Tuning a minibinder against a TIGR01244 family phosphatase

The target is a TIGR01244 family phosphatase from Pseudomonadota.

Target sequence: MATINRLNESLSVAPQLQPEDMAELAKAGFKTVLNNRPDGESEDQPSSAELAAAAEAAGLEYAHQPVVGNNISDVDIDGFDAIVSLAEQPVLAFCRTGTRCTTLWALTQADEQDNASILANAEQAGYDLSQLADRLDQRRGQ

Starting binder: QKKKSKKSKKLKKLRKRKRRRFRRAYEYLKNYLKKNKGSGNYNELKFIIKIFKKFEKILYKYEQ

Folding the sequences together gives this model.
């Protein structure tokens, strides 16, 4: 099973999940799995449909919000915030490595915390987002 | 110096941020449902409809 990296009480992030991980996630107390990865990014990637079926079989809610990692838009951020805030919690969000999910989370926090606090939280979860400061400032300026 | 005045300004700023965040979530969900009307992505659409209904209940309470 992929490593689960906790950001807060409501949200953890992880690298790519497999269908067999869903039972373990349900047992760990997660309520919703959020897939931020577009289908077909790699040859050996499980489809969103396969993961949705496995999540449902394990009693988990499943959401698919595909986000392309090299151009995260404000719509992507708004969608991530809406899903995580309104889904049954705690939420486990995943992409290829967890970085995209953590970046989305960080950007939802731009109006809530200063950059240092956001980046320290990501670092404690295992993600170096030190290059994100300008993007956080852009989001905050909106 | 009035500490109540500073505290009141902080509270107003917090309420404004929550309202903006709320509006952004609403616009996202509404636009998603509009763009995906009649699409074959039933699991994704079903989930979004569910959280949109949950959001509308929150809005209704605010208007009471």
């Amino acid at each position: 099973m992929a490593t689960i990296n906790r950001l807060n009480e409501s949200l953890s992030v992880a690298p790519q999940l497999q269908p067999e991980d869903m039972a373990e996630l349900a047992k760990a107390g997660f309520k919703t799995v959020l897939n931020n990865r577009p289908d077909g990014e790699s040859e050996d990637q499980p489809s969103s449909a396969e993961l949705a079926a496995a999540a449902e079989a394990a009693g988990l809610e499943y959401a698919h919000q595909p986000v392309v990692g090299n151009n995260i838009s404000d719509v992507d951020i708004d969608g991530f915030d809406a899903i995580v805030s309104l889904a049954e919690q705690p939420v486990l969000a995943f992409c290829r490595t967890g970085t995209r999910c953590t970046t989305l989370w960080a950007l939802t926090q731009a109006d809530e915390q200063d950059n240092a606090s956001i980046l320290a939280n990501a670092e404690q979860a295992g993600y170096d987002l030190s290059q994100l400061a300008d993007r956080l400032d852009q989001r905050r300026g909106q | 110096q009035k500490k109540k005045s500073k505290k009141s300004k902080k509270l107003k700023k917090l309420r404004k941020r929550k309202r903006r965040r709320f509006r952004r979530a609403y616009e996202y969900l509404k636009n998603y449902l509009k763009k995906n009307k009649g699409s074959g992505n039933y699991n994704e659409l079903k989930f979004i409809i569910k959280i949109f209904k949950k959001f509308e209940k929150i809005l209704y309470k605010y208007e009471q």

However plausible they look, all the structures and binding effects here are computed, not measured.

Problem: The starting binder is the first baseline. What does E44S, in its second helix, do?

Solution: Predicted binding is essentially unchanged, and the baseline stays. Binder E44 rests against target H64 and hydrogen-bonds to it, while the shorter serine hardly reaches it. That contact appears to contribute little.

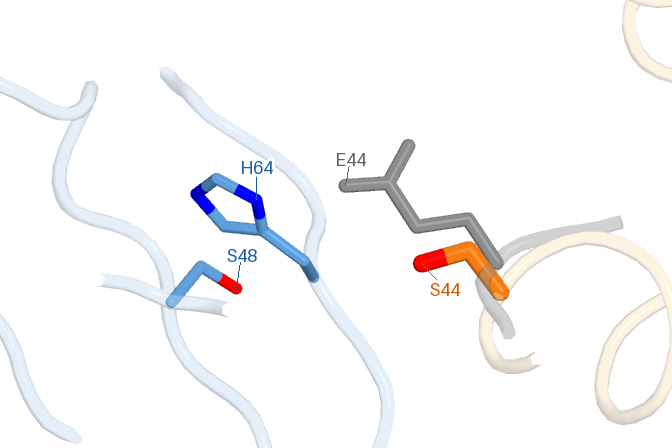
E44S near target S48 and H64, with the old side chain gray, the new one orange and target residues blue. In every panel, a dashed line is a polar contact in that particular model; the text counts only contacts that most of the models share.

Problem: How does a larger aromatic ring fare in the second helix, with F55W?

Solution: It ranks lower. Both rings lie against target L86, so the extra bulk finds no new partner. The contacts alone do not explain the loss.

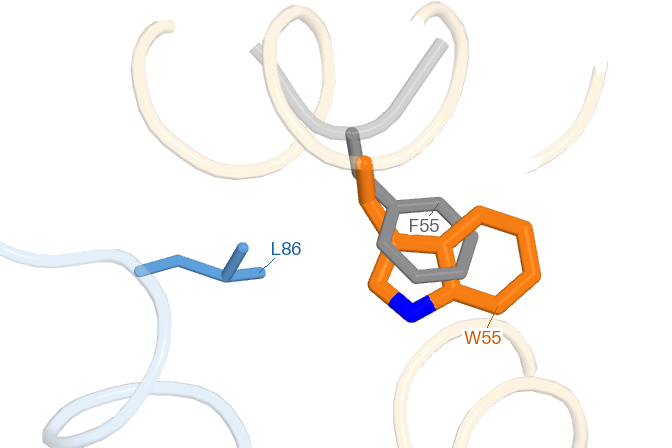
F55W beside target L86.

Problem: R24F trades a charge in the first helix for an aromatic ring. What follows?

Solution: Predicted binding is greatly reduced. Binder R24 leans on target D78 and forms a salt bridge with target D111, despite the like charge of target R139 nearby. With phenylalanine the binder cannot be placed reliably, suggesting that this baseline depends on the arginine for positioning.

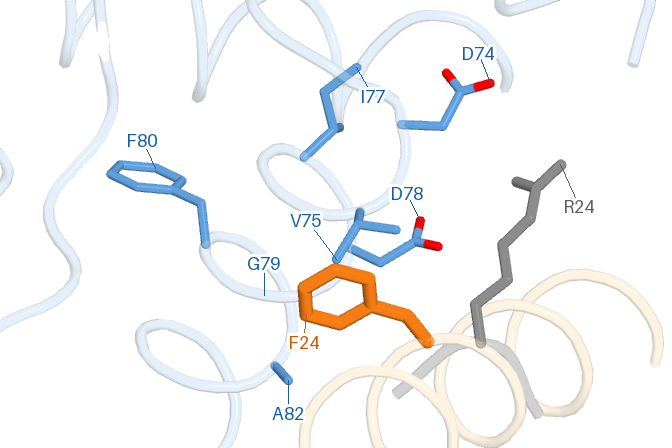
R24F laid onto the earlier pose, near target D74, V75 and D78.

Problem: What happens with R21Y, one turn earlier in that helix?

Solution: The variant ranks far lower. Binder R21 lies against target D81 and pairs with its charge. Neutral tyrosine cannot make that salt bridge, which may be why no dependable binding mode emerges.

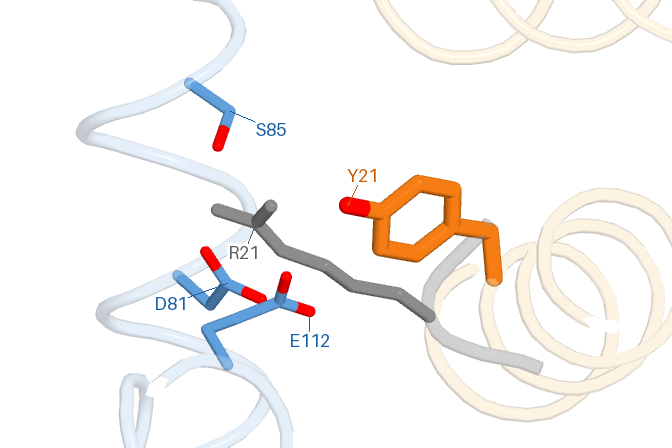
R21Y laid onto the earlier pose, near target D81, S85 and E112.

Problem: F47R adds a positive charge to the second helix. How does it compare?

Solution: It is expected to be a much weaker binder. Binder F47 sits on a nonpolar patch made of target A63, I83 and A87. A charged group is probably costly to bury there, and the modelled complex becomes uncertain.

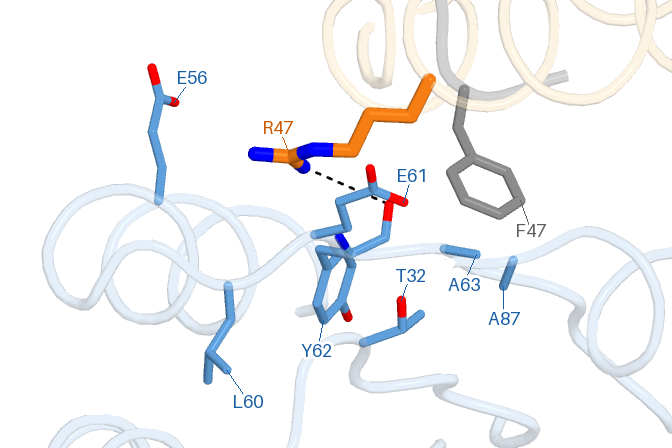
F47R among target E61, A63 and A87.

Problem: And F47H, which keeps a ring at that position?

Solution: This is far inferior by the score, with no trustworthy placement. Histidine is smaller and more polar than phenylalanine, so a ring alone seems insufficient for the nonpolar patch.

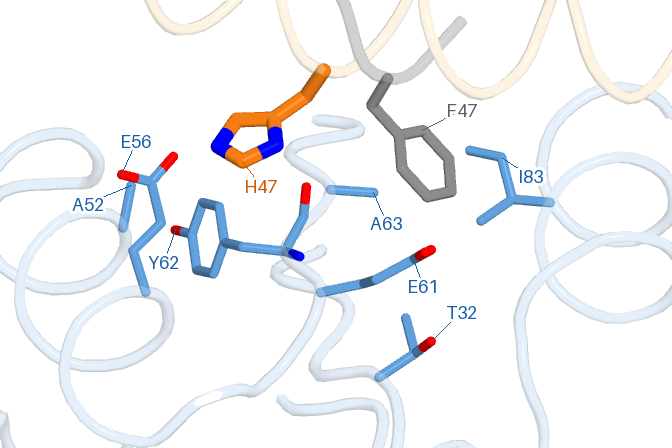
F47H near target E61, A63 and I83.

Problem: K50R swaps one positive residue for another in the second helix. What is the effect?

Solution: Predicted binding is reduced. Arginine keeps the salt bridge to target E61 but loses the lysine's close packing against it. Elsewhere, binder R17 gains a salt bridge to target E112, while binder Y28 loses contact with target V75 and D78. The lost packing may outweigh the added charge pair.

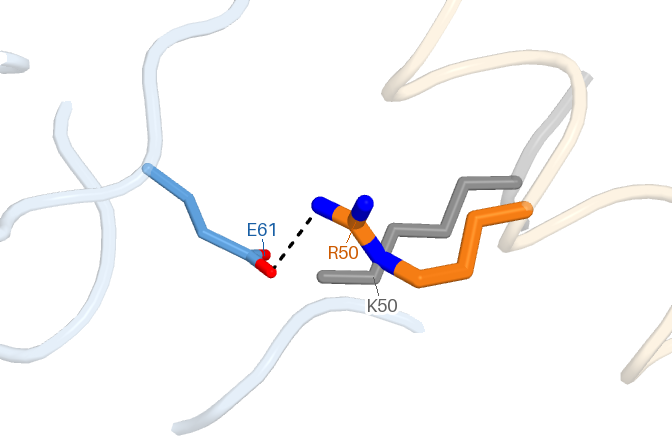
K50R beside target E61.

Problem: What about a nonpolar residue there, with K50I?

Solution: It ranks far lower, and its position on the target is uncertain. Isoleucine cannot pair with target E61. Together with the previous round, this suggests that both the charge and the shape of lysine matter.

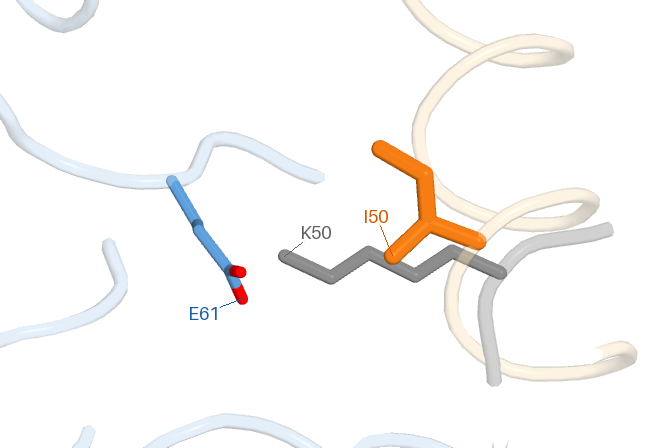
K50I beside target E61.

Problem: A25Q puts a longer, polar side chain in the first helix. How does it fare?

Solution: Predicted binding is improved, and A25Q joins the baseline. Glutamine keeps the alanine's contact with target A82 and adds a hydrogen bond to target D81. Binder R21 stops packing against D81 but retains its salt bridge. The gain plausibly comes from an amide that can reach the acid and donate a hydrogen bond.

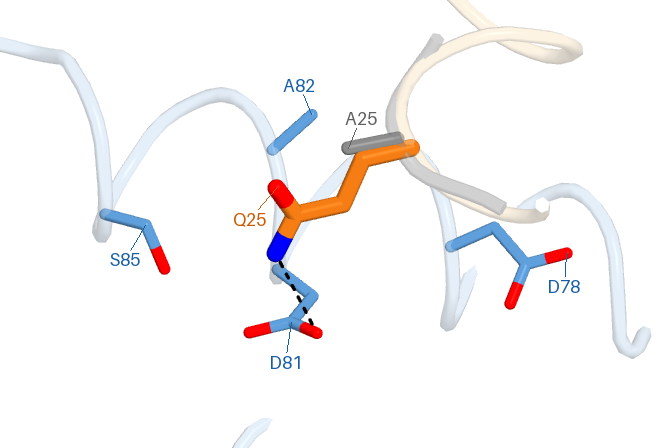
A25Q among target D78, D81, A82 and S85.

Problem: What does I49K, in the second helix, do to this baseline?

Solution: It ranks about the same and is not kept. Neither side chain touches the target consistently, so the added charge presumably has no partner.

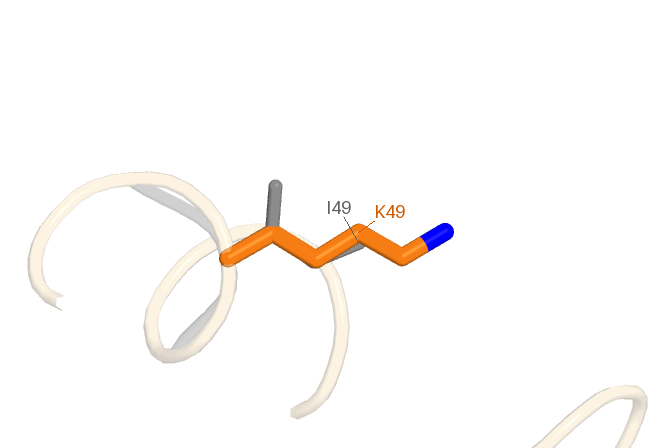
I49K, with no target residue close enough to draw.

Problem: R24A trims a first-helix side chain to a methyl group. What results?

Solution: The mutation is predicted to diminish binding sharply. Alanine still touches target D78 but loses the arginine's salt bridge to target D111 and hydrogen bond to the backbone of target Q142. The binder shifts: its R17 and R21 take over pairing with D111 from its R20, and R21 leaves target D81. These replacements apparently do not compensate.

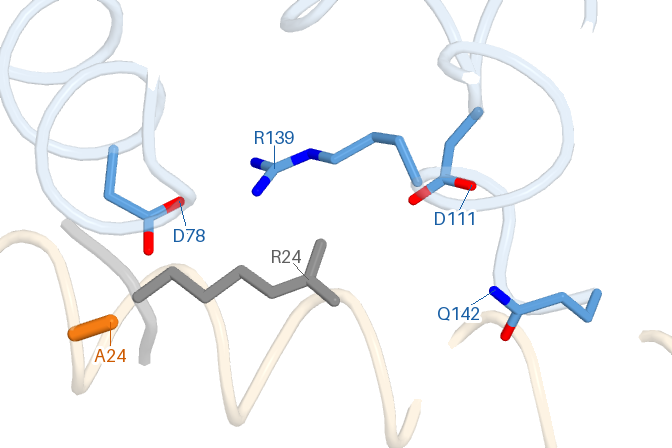
R24A near target D78, D111, R139 and Q142.

Problem: How does R24F fare when the binder carries Q25?

Solution: Predicted binding is about unchanged, so R24 stays. The binder shifts and trades salt bridges much as it does with alanine, but the ring spreads across target D74, V75 and D78. That broader packing may make up for the arginine's lost polar contacts. Only A25Q separates this variant from the earlier R24F, so a mutation's predicted cost can depend on its neighbor.

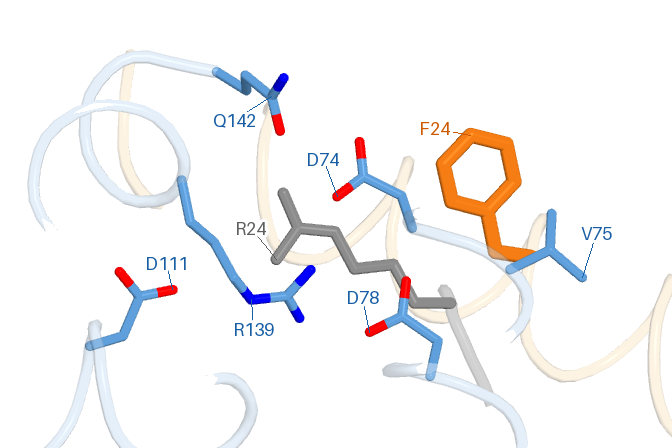
R24F near target D74, V75, D78 and D111.

Problem: What does the same swap do one turn earlier, as R20F?

Solution: The variant is inferior by the score. Binder R20 forms a salt bridge with target D111 and a hydrogen bond to the backbone of target Q142, whereas phenylalanine makes no lasting contact. Binder R24 gains a salt bridge to target D78 but loses its own bond to Q142. The missing polar links are the likely cost.

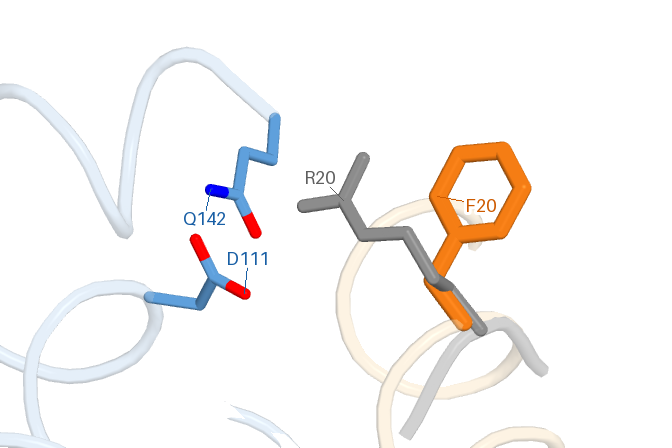
R20F near target D111 and Q142.

Problem: I51W enlarges a nonpolar residue in the second helix. Where does it rank?

Solution: Far lower. Tryptophan touches target I83 and L86 just as isoleucine does, but binder K54 loses its salt bridge to target E88. The large ring may fit poorly enough to disturb the next turn of the helix.

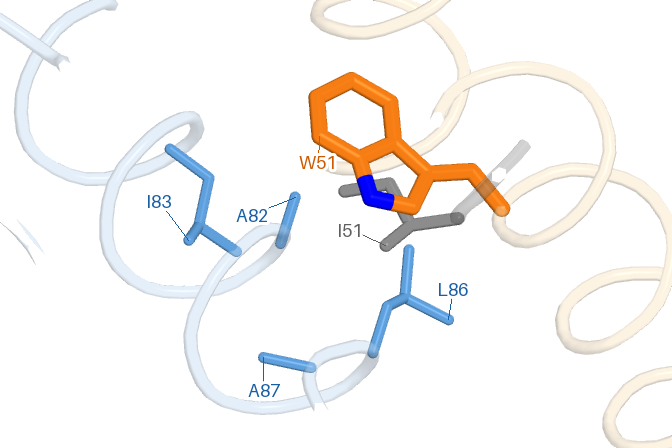
I51W among target A82, I83, L86 and A87.

Problem: R20G removes a first-helix side chain altogether. What happens?

Solution: A weaker binder is expected. The arginine's links to target D111 and Q142 vanish, binder R17 lets go of D111, and binder R24 loses its bond to Q142. Glycine may also loosen the helix, but since phenylalanine ranks lower here too, losing the arginine is the simpler explanation.

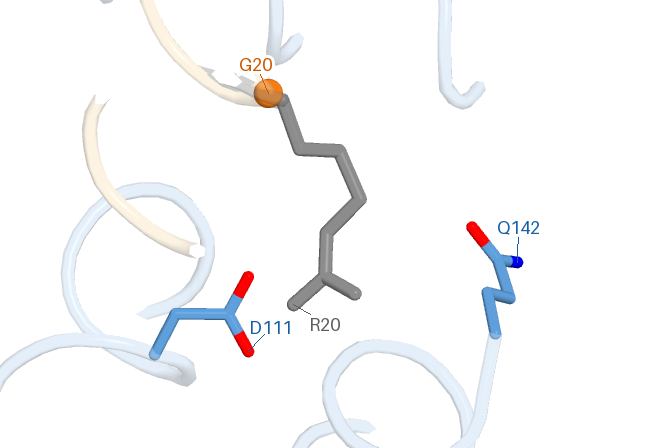
R20G near target D111 and Q142.

Problem: R21M keeps a long, flexible side chain in the first helix but drops its charge. What is the result?

Solution: Predicted binding is much reduced. The salt bridge to target D81 gives way to methionine resting on target D78, and the binder shifts. Its R20 and R24 lose their salt bridges to target D111, although its L14 and R17 make new contacts there. As with tyrosine, the result points to a need for positive charge at binder position 21.

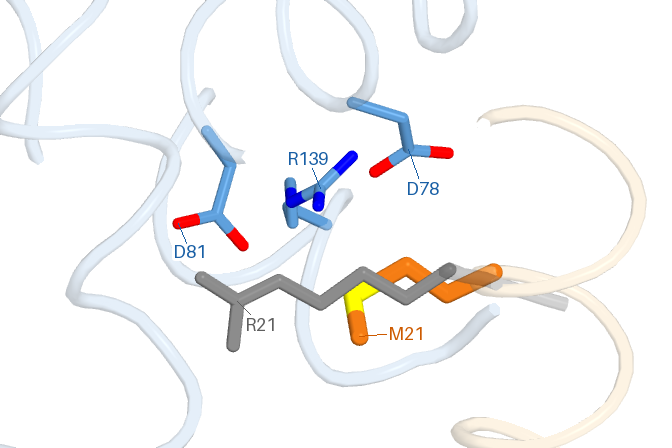
R21M with the old binder laid onto the new pose, near target D78, D81 and R139.

Problem: Y28I replaces a ring in the first helix with a branched side chain. How does it compare?

Solution: It is predicted to boost binding, and Y28I joins A25Q in the baseline. Isoleucine touches target V75, D78 and G79, as tyrosine does, but the binder settles differently. Its L14 now meets target D111, and its R17 replaces its R20 in a salt bridge there while hydrogen-bonding to the backbone of target R140. The compact side chain may let the helix seat better, though the local contacts do not show why.

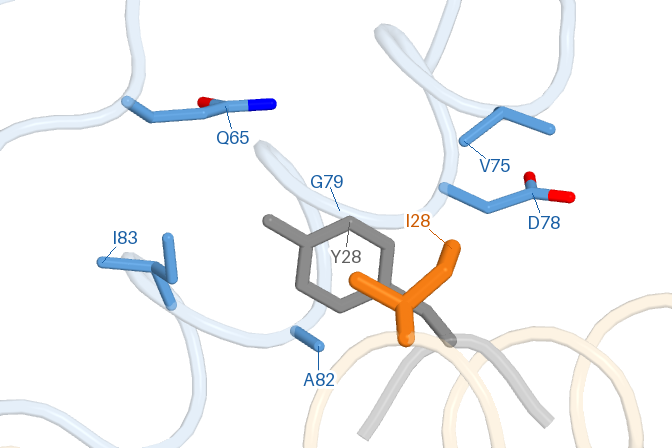
Y28I near target V75, D78 and G79.

Problem: F47L keeps a second-helix position nonpolar but removes its ring. What follows?

Solution: The design is far inferior by the score. In this baseline, binder F47 covers target E61, A63, I83 and A87, and with leucine no convincing complex is predicted. Taken with arginine and histidine, this suggests that the patch needs a side chain that is both broad and nonpolar.

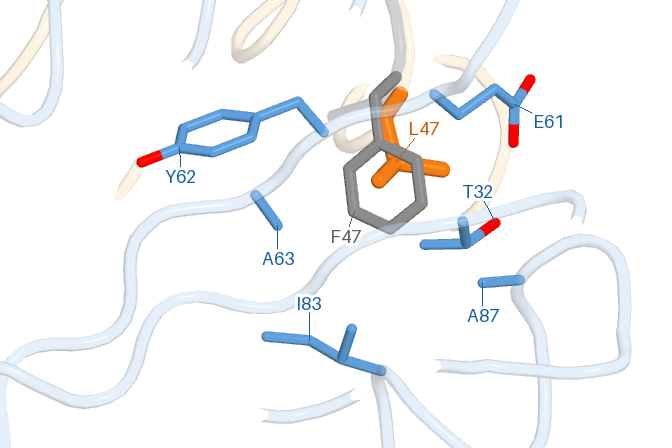
F47L among target E61, A63, I83 and A87.

Problem: What does that swap do two turns along, as F55L?

Solution: It ranks lower, and the baseline stays. Leucine still touches target L86, but farther away binder L14 and R17 lose their links to target D111, and R17 its hydrogen bond to target R140. Binder R21 regains its salt bridge to target D81. With tryptophan also ranking lower, phenylalanine may be the size that best supports the overall fit.

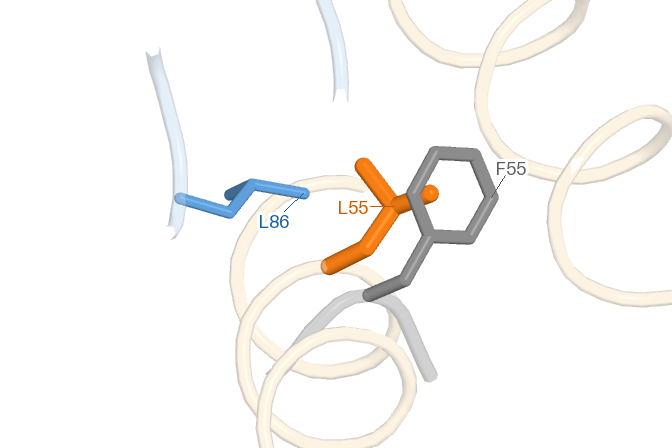
F55L beside target L86.

The best design overall carries A25Q and Y28I. It ranks far higher than the start, and its interface is predicted with confidence.

Final binder: QKKKSKKSKKLKKLRKRKRRRFRRQYEILKNYLKKNKGSGNYNELKFIIKIFKKFEKILYKYEQ

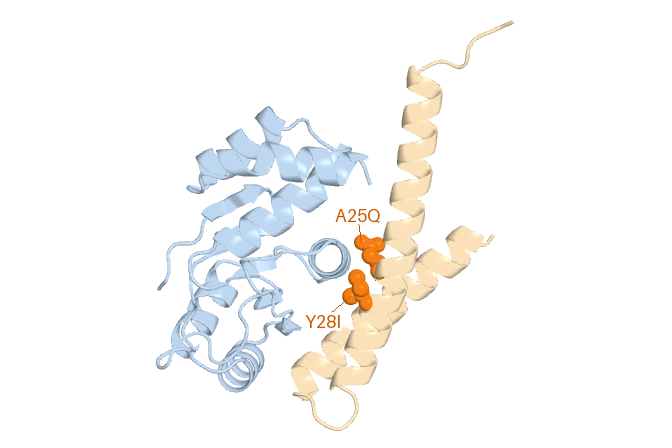
The final complex, with the target pale blue, the binder pale orange and the A25Q and Y28I side chains as orange spheres.

The predictions favor a binder with closely fitted nonpolar side chains along the target stretch from V75 to A87. On the binder, that means phenylalanine at 47 over target A63, I83 and A87, isoleucine at 51 against target I83 and L86, phenylalanine at 55 on target L86, and compact isoleucine at 28 beside target V75 and G79.

Around this core, they favor positive charges and hydrogen-bond donors facing the target's acids. In the final model, binder Q25 bonds to target D81, binder R17 and R21 pair with target D111, binder K50 with target E61 and E88, and binder K54 with target E88. Binder R20 reaches the backbone of target Q142. Binder position 24 appears to need a substantial side chain near target D78: arginine serves, and phenylalanine matches it only once Q25 is present. Binder positions 44 and 49 tolerate the mutations tried.

The changes to avoid, by these predictions, are removing the binder's charge at 20, 21 or 50, exchanging K50 for arginine, cutting R24 down to alanine, putting tryptophan at 51 or 55, and replacing F47 or F55, even with a residue as similar as leucine.